# Exploring nanobody mutations against Dictyostelium mgp4

The target is GTPase activating protein homolog 4 (mgp4) from Dictyostelium discoideum.

Target sequence: IPIEEIMFKQKSKFPNLDIPYILVLLVNLIKKLDNGMGMKTEGIFRIPGHTSEVNALKKLINEQGEYQFPPDLYSIHPIASLLKLWLREMPQPLIPNYVYDKSLECQSIEEFIVFFKFLPASNQKIITYLAGFLNELVQPDNVVTSKMNLDNVAMVFAPSFLRCDSQDMILANVDREKTLVKLIIEGYLKLS

Starting nanobody, numbered sequentially along the chain: EVQLVESGGGLVQPGGSLRLSCAASGFTFDDWAMGWFRQAPGQEREFVAYILWESGQTDYSDSAKGRFTISRDNAKNTVYLQMNSLKPEDTGVYFCAAAQDFYTRGDFYTYWGQGTQVTVSS

Here is the predicted structure of the unmutated complex.
């Protein structure tokens, strides 16, 4: 469902939250699980959670309208998989298609900010929140154990940020999408 | 030009085995997840299995788990589906597909082959 509809539905329960609650929940779970070592999990965001567990979590979220997880959910990989999947399944990508080509021309975070500030407010807040989380994820203290450096994370998250609508350009744009996501992660402080 | 070409389909009796192959070209095969999907007549295309990049991590649909094995040979740019204990319900066109991440939804896969027919009947 669209971001605006999500924000409308959650307002009564989370009136002070300006991004979808599911994003905050999943990020906080990642940080908190494994005695606070969740972001150090080897292959986080690259190793899939079991399909049945991810589908069960997705179905729960899609059917109930309130976000609750099974009492015994303890694994990082299904949670990380669901975060990426939830973003991918949004009706519109975080970086809307009408700025897709322009965004891929950016060579710096400053160039990205020129059009970023005109995106819908919800998109701006979600991108900023995720960029901050991903910046923390790729810090050397985490990478030494997780083996997920900035390049790796940008590659696996590109489909969560952008969607290429032209079949002819998908292959040509893979590295460009990765480069843009790297810029956003590295420059996240300038987004706010 | 990206191409995915499936082969190895055919007619087999229930309980039999088949091995499907998918030869890939036109992209950096090692960086892509590969999947198999199938479509029975009059049905929607359904997920069978995927295999990740170099590590070879896999997952399967409930109907394939325990009977089918997906594998890849990155040196040959080829992905395989070994199908054992075949049932009439396994009949359909089997498609190879490639994606930038691990997905079970077909509409998230970027490149598709033309498919190879598998028929399981007495």
């Amino acid at each position: 469902i669209p971001i605006e509809e999500i924000m409308f539905k959650q307002k009564s329960k989370f009136p002070n939250l300006d991004i979808p609650y599911i994003l905050v929940l999943l990020v906080n779970l990642i940080k908190k699980l494994d005695n606070g070592m969740g972001m150090k999990t080897e292959g986080i965001f690259r190793i899939p959670g079991h399909t049945s567990e991810v589908n069960a979590l997705k179905k729960l979220i899609n059917e109930q309208g309130e976000y609750q997880f099974p009492p015994d959910l303890y694994s990082i990989h299904p949670i990380a998989s669901l975060l990426k999947l939830w973003l991918r399944e949004m009706p519109q990508p975080l970086i809307p298609n009408y700025v897709y080509d322009k965004s891929l021309e950016c060579q710096s975070i400053e160039e990205f900010i020129v059009f970023f500030k005109f995106l819908p407010a919800s998109n701006q807040k979600i991108i900023t929140y995720l960029a901050g989380f991903l910046n923390e994820l790729v810090q050397p203290d985490n990478v030494v154990t997780s083996k997920m450096n900035l390049d790796n994370v940008a590659m696996v998250f590109a489909p969560s940020f952008l969607r290429c609508d032209s079949q002819d350009m998908i292959l040509a744009n893979v590295d460009r999408e990765k480069t843009l996501v790297k810029l956003i992660i590295e420059g996240y402080l300038k987004l706010s | 030009e990206v191409q995915l070409v499936e082969s190895g389909g055919g007619l087999v009796q229930p309980g039999g085995s088949l091995r499907l192959s998918c030869a890939a070209s036109g992209f950096t095969f090692d960086d892509w997840a590969m999947g198999w999907f199938r479509q029975a007549p009059g049905q929607e295309r359904e997920f069978v299995a995927y295999i990740l990049w170099e590590s070879g991590q896999t997952d399967y649909s409930d109907s394939a788990k325990g009977r089918f094995t997906i594998s890849r040979d990155n040196a040959k740019n080829t992905v395989y589906l070994q199908m054992n204990s075949l049932k009439p319900e396994d009949t359909g066109v089997y498609f190879c597909a490639a994606a930038q991440d691990f997905y079970t939804r077909g509409d998230f896969y970027t490149y598709w082959g033309q498919g190879t027919q598998v028929t399981v009947s007495s």

All structures and binding outcomes here come from computed models of the complex, not from measurements.

## 1. Thr110 to Ile

Can a design with Thr110 to Ile in CDR3 out-bind the starting nanobody?

Result: No, the prediction is a tie, so the start remains the current lead. Like threonine, isoleucine rests against target Ile170 and hydrogen-bonds through its backbone to target Gln167. Contacts shift elsewhere, but the greasier side chain brings no net benefit.

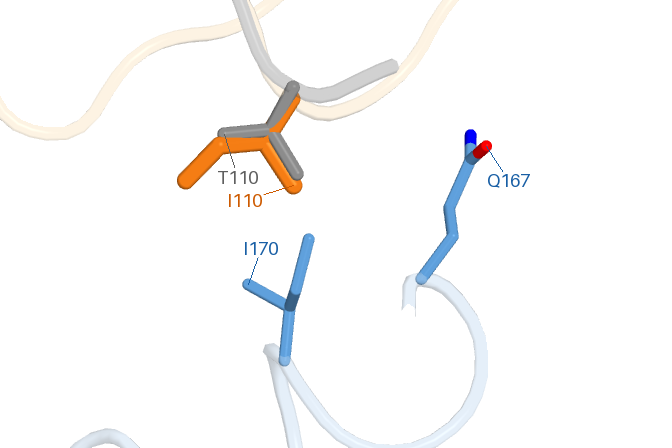
Thr110 to Ile beside target Gln167 and Ile170, with the old side chain gray, the new one orange and target residues blue. In every panel, a dashed line is a polar contact in that particular model; the description keeps to bonds found in a majority of the models.

## 2. Tyr50 to Trp

How does Tyr50 to Trp in CDR2 affect the favorability of binding?

Result: Predicted favorability goes down, and Tyr50 stays. Tyrosine lies against target Pro48, whereas the tryptophan design cannot be placed reliably on the target. The larger ring may not fit beside this loop.

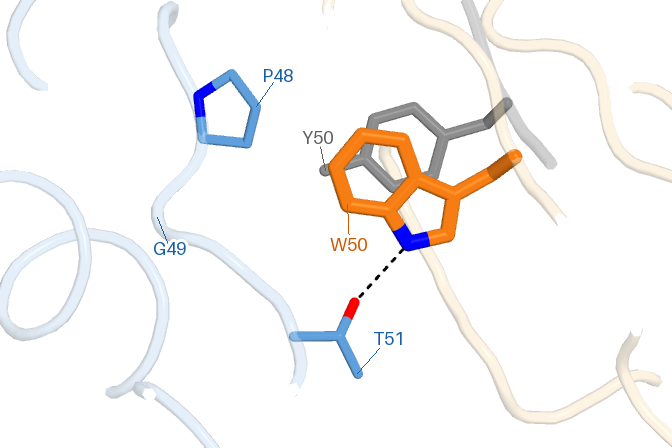
Tyr50 to Trp with target Pro48, Gly49 and Thr51.

## 3. Thr110 to Asn

Does Thr110 to Asn in CDR3 impair binding?

Result: No, it improves predicted binding, and this design becomes the current lead. Asparagine keeps the contact with target Ile170, though this model lacks the backbone hydrogen bond to target Gln167 and the bond from binder Tyr103 to target Arg88. Neighboring binder Tyr111 now also meets Ile170, so better packing nearby may explain the gain.

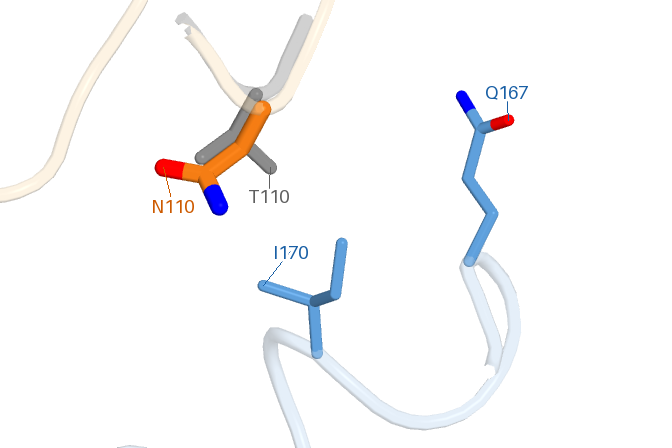
Thr110 to Asn with target Gln167 and Ile170.

## 4. Phe102 to Trp

What does Phe102 to Trp in CDR3 do to recognition of the target?

Result: Modelled recognition looks essentially the same, so Phe102 is kept. Both rings touch target Pro48 and Ser81, but tryptophan trades target Lys84 for Val54 and Leu85. Binder Gln57 gains a hydrogen bond to the Pro48 backbone, while binder Arg105 loses its salt bridge with target Glu89. These changes may cancel out.

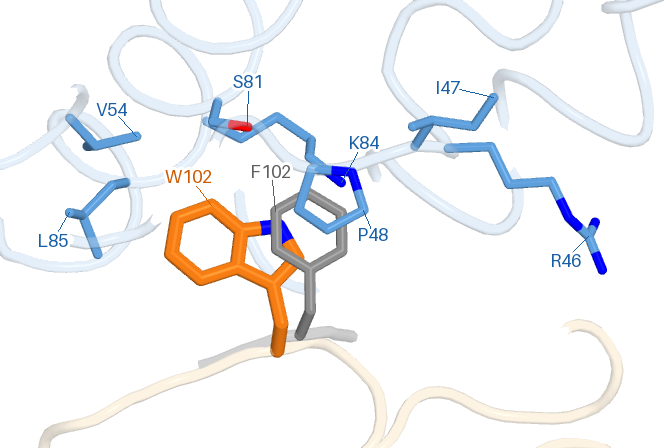
Phe102 to Trp with target Pro48, Val54, Ser81, Lys84 and Leu85.

## 5. Gln57 to Asp

True or false: Gln57 to Asp in CDR2 makes the nanobody a weaker binder?

Result: False; predicted binding barely shifts, and the current lead stands. Glutamine touches target Ile47, while the shorter, acidic aspartate touches the adjacent Pro48. An added contact between binder Glu54 and target Arg46 brings no clear advantage.

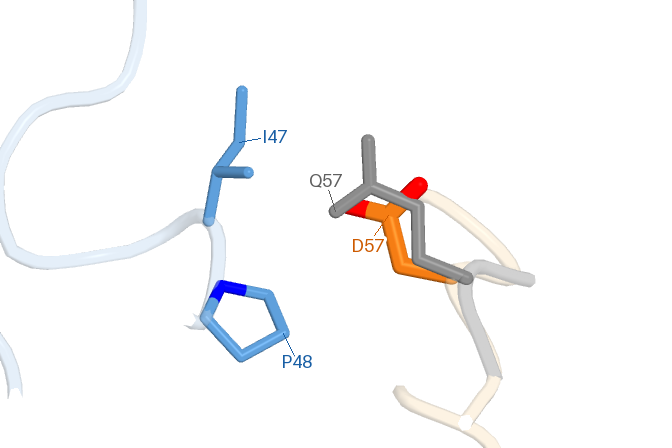
Gln57 to Asp with target Ile47 and Pro48.

## 6. Gln57 to Ser

Can the Gln57 to Ser design out-bind the current lead?

Result: No, they tie in the prediction, and serine is not adopted. This small polar residue gives up target Ile47 and only grazes Pro48, suggesting that glutamine's packing contributes little.

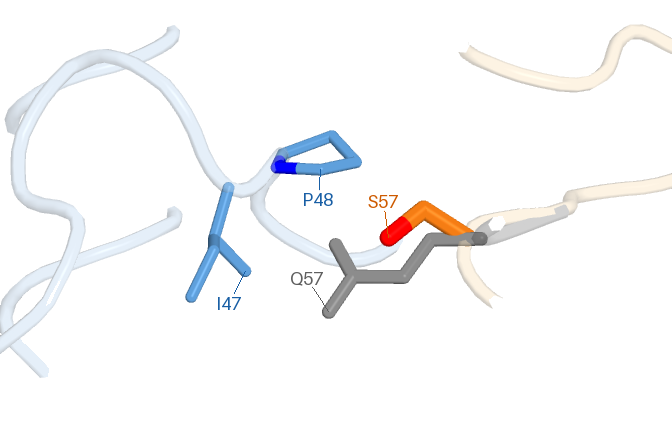
Gln57 to Ser with target Ile47 and Pro48.

## 7. Gln57 to Glu

How is the favorability of binding affected by Gln57 to Glu?

Result: Computed favorability goes up slightly, and Glu57 joins Asn110 in the current lead. The contact moves from target Ile47 to Pro48. Aspartate makes the same move with the same charge and only ties, so the small gain may need both negative charge and longer reach.

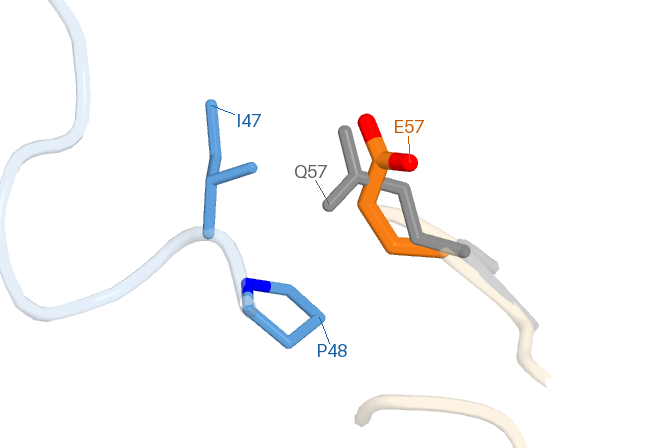
Gln57 to Glu with target Ile47 and Pro48.

## 8. Phe102 to Leu

Does Phe102 to Leu in CDR3 impair binding?

Result: Yes, predicted binding is severely impaired, and Phe102 stays. Its ring sits among target Pro48, Ser81 and Lys84, where a loop meets a helix. With leucine, no dependable binding arrangement emerges. Since tryptophan is tolerated, this site seems to need a broad aromatic surface beyond simple hydrophobicity.

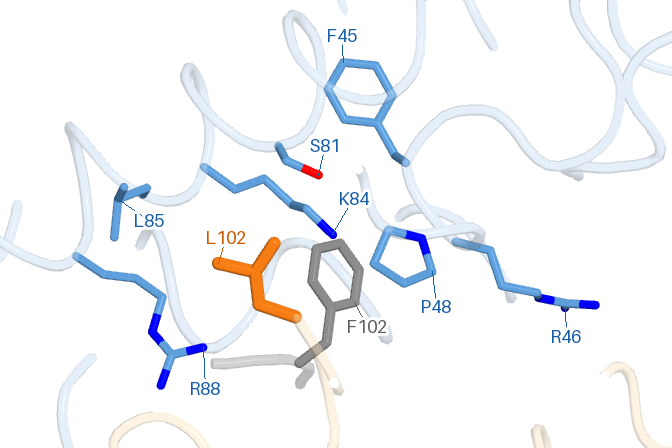
Phe102 to Leu with target residues including Pro48, Ser81 and Lys84.

## 9. Glu57 to Ile

What is the effect of Glu57 to Ile in CDR2 on recognition?

Result: Predicted recognition suffers greatly, so Glu57 remains. Glutamate leans on target Pro48, but the isoleucine complex is too uncertain to interpret. The tolerated residues here are all polar, so isoleucine's hydrophobicity or its branching near the backbone may be responsible.

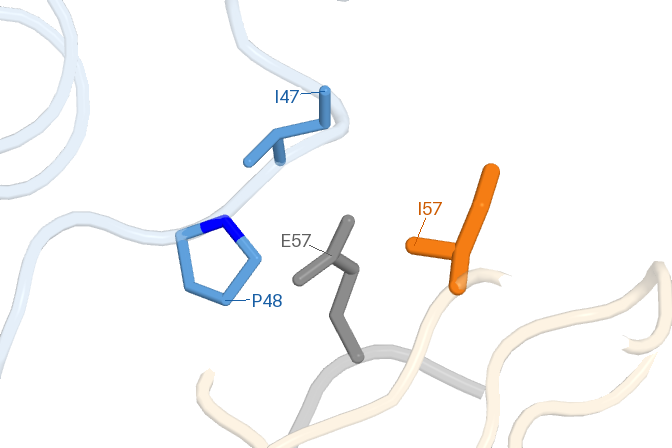
Glu57 to Ile with target Ile47 and Pro48.

## 10. Asp101 to Arg

True or false: Asp101 to Arg in CDR3 weakens binding?

Result: True, binding is predicted to be far weaker, and Asp101 is retained. Aspartate forms a salt bridge with target Lys84, while the arginine design finds no convincing placement. A bulky positive side chain would remove that attraction and probably repel the lysine.

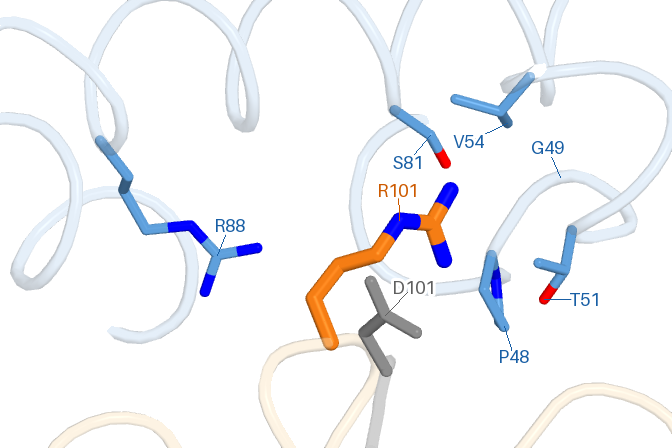
Asp101 to Arg, with the old binder laid onto the new pose, and target residues including Pro48, Ser81 and Arg88.

## 11. Leu52 to Thr

Can a design with Leu52 to Thr in CDR2 out-bind the current lead?

Result: Yes, by a large predicted margin, and it becomes the current lead. Both residues contact target Pro48, so the contacts do not explain the gain. The smaller, more polar threonine might let CDR2 settle more comfortably against the target loop.

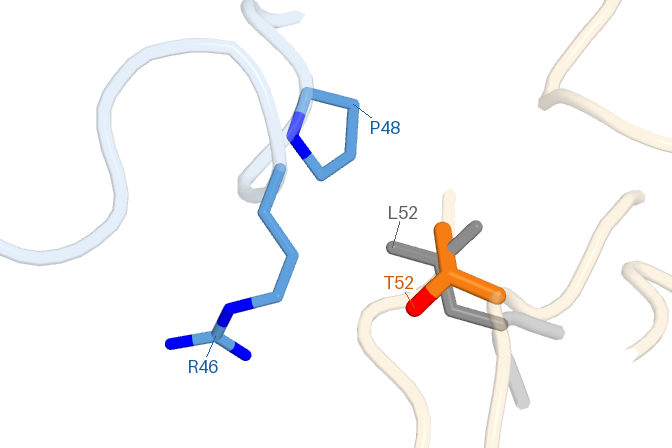
Leu52 to Thr with target Arg46 and Pro48.

## 12. Gln100 to Glu

How does Gln100 to Glu in CDR3 change the favorability of binding?

Result: It is essentially unaffected in the model, and Gln100 stays. Glutamine only brushes target Pro159, Val174 and Glu177, while glutamate brings a like charge near Glu177. Binder Val2 and Tyr111 lose contacts, but gains elsewhere, including a hydrogen bond from binder Tyr103 to target Arg88, may compensate.

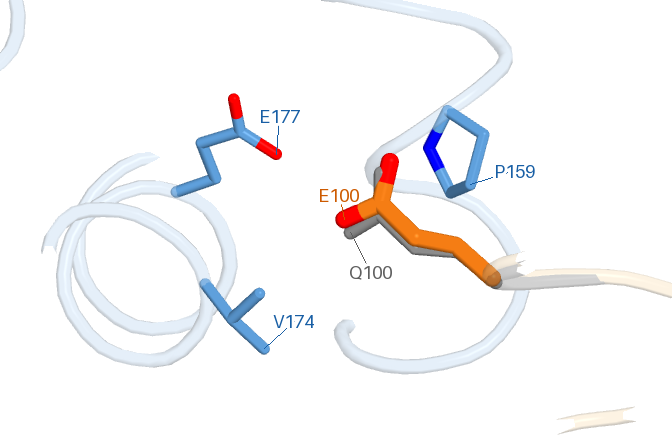
Gln100 to Glu with target Pro159, Val174 and Glu177.

## 13. Trp32 to Val

Does Trp32 to Val in CDR1 impair binding?

Result: Yes, predicted binding falls sharply, and Trp32 is kept. Tryptophan presses against target Leu171, which valine scarcely reaches. Binder Val2 and Tyr111 also lose contacts with target Leu171 and Ile170, respectively. New contacts elsewhere do not make up the loss, suggesting that this hydrophobic patch needs a large partner.

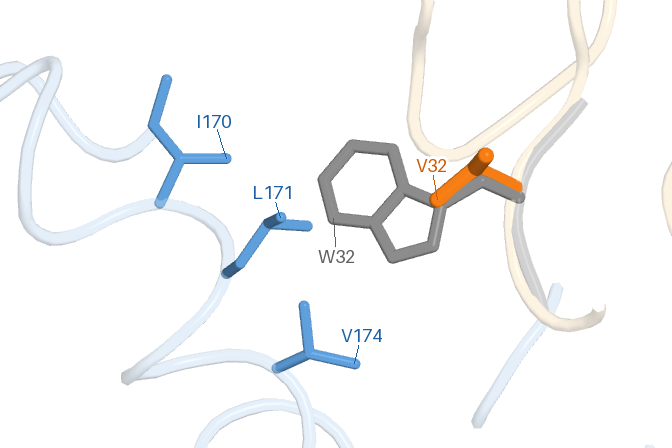
Trp32 to Val with target Ile170, Leu171 and Val174.

## 14. Trp53 to Met

How well does the nanobody recognize the target after Trp53 to Met in CDR2?

Result: Predicted recognition is much the same, so the current lead keeps Trp53. Tryptophan touches target Arg46 and Val156, whereas methionine makes no consistent contact. A new hydrogen bond from binder Ser55 to target Arg46 may offset the loss.

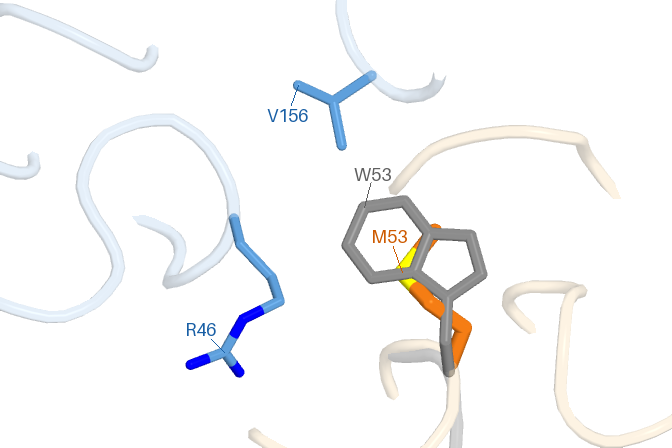
Trp53 to Met with target Arg46 and Val156.

## What does this target want from a binder?

The best design combines Leu52 to Thr, Gln57 to Glu and Thr110 to Asn, and is predicted to bind far better than the start.

Final sequence: EVQLVESGGGLVQPGGSLRLSCAASGFTFDDWAMGWFRQAPGQEREFVAYITWESGETDYSDSAKGRFTISRDNAKNTVYLQMNSLKPEDTGVYFCAAAQDFYTRGDFYNYWGQGTQVTVSS

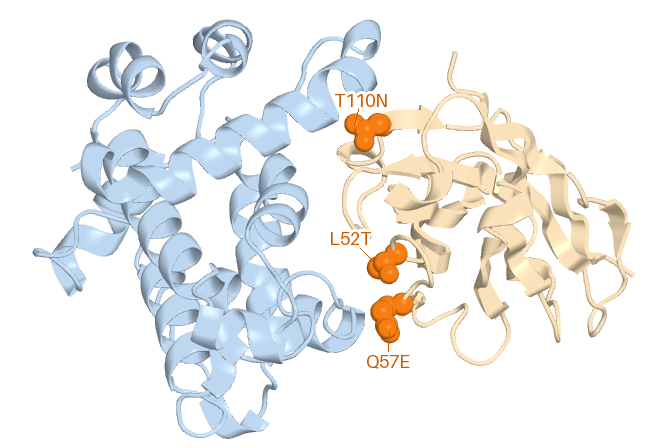
The final complex, with the target pale blue, the binder pale orange and side chains that differ from the start as orange spheres.

The predictions favor three binder anchors: a large hydrophobic residue such as Trp32 against target Leu171, acidic Asp101 opposite target Lys84, and an aromatic ring at 102 beside target Pro48 and Ser81. Around the target's Pro48 loop, they prefer binder Tyr50, the small Thr52 and a polar residue at 57, with glutamate slightly ahead. Binder Asn110 is preferred beside target Ile170.

Binder Asp59 hydrogen-bonds to target Thr51, and binder Arg105 pairs with target Glu89, though neither is tested by mutation. Binder positions 53 and 100 each tolerate the one substitution tried.

The predictions argue against shrinking position 32 to valine, enlarging 50 to tryptophan, placing isoleucine at 57, reversing the charge at 101 or removing the aromatic ring at 102.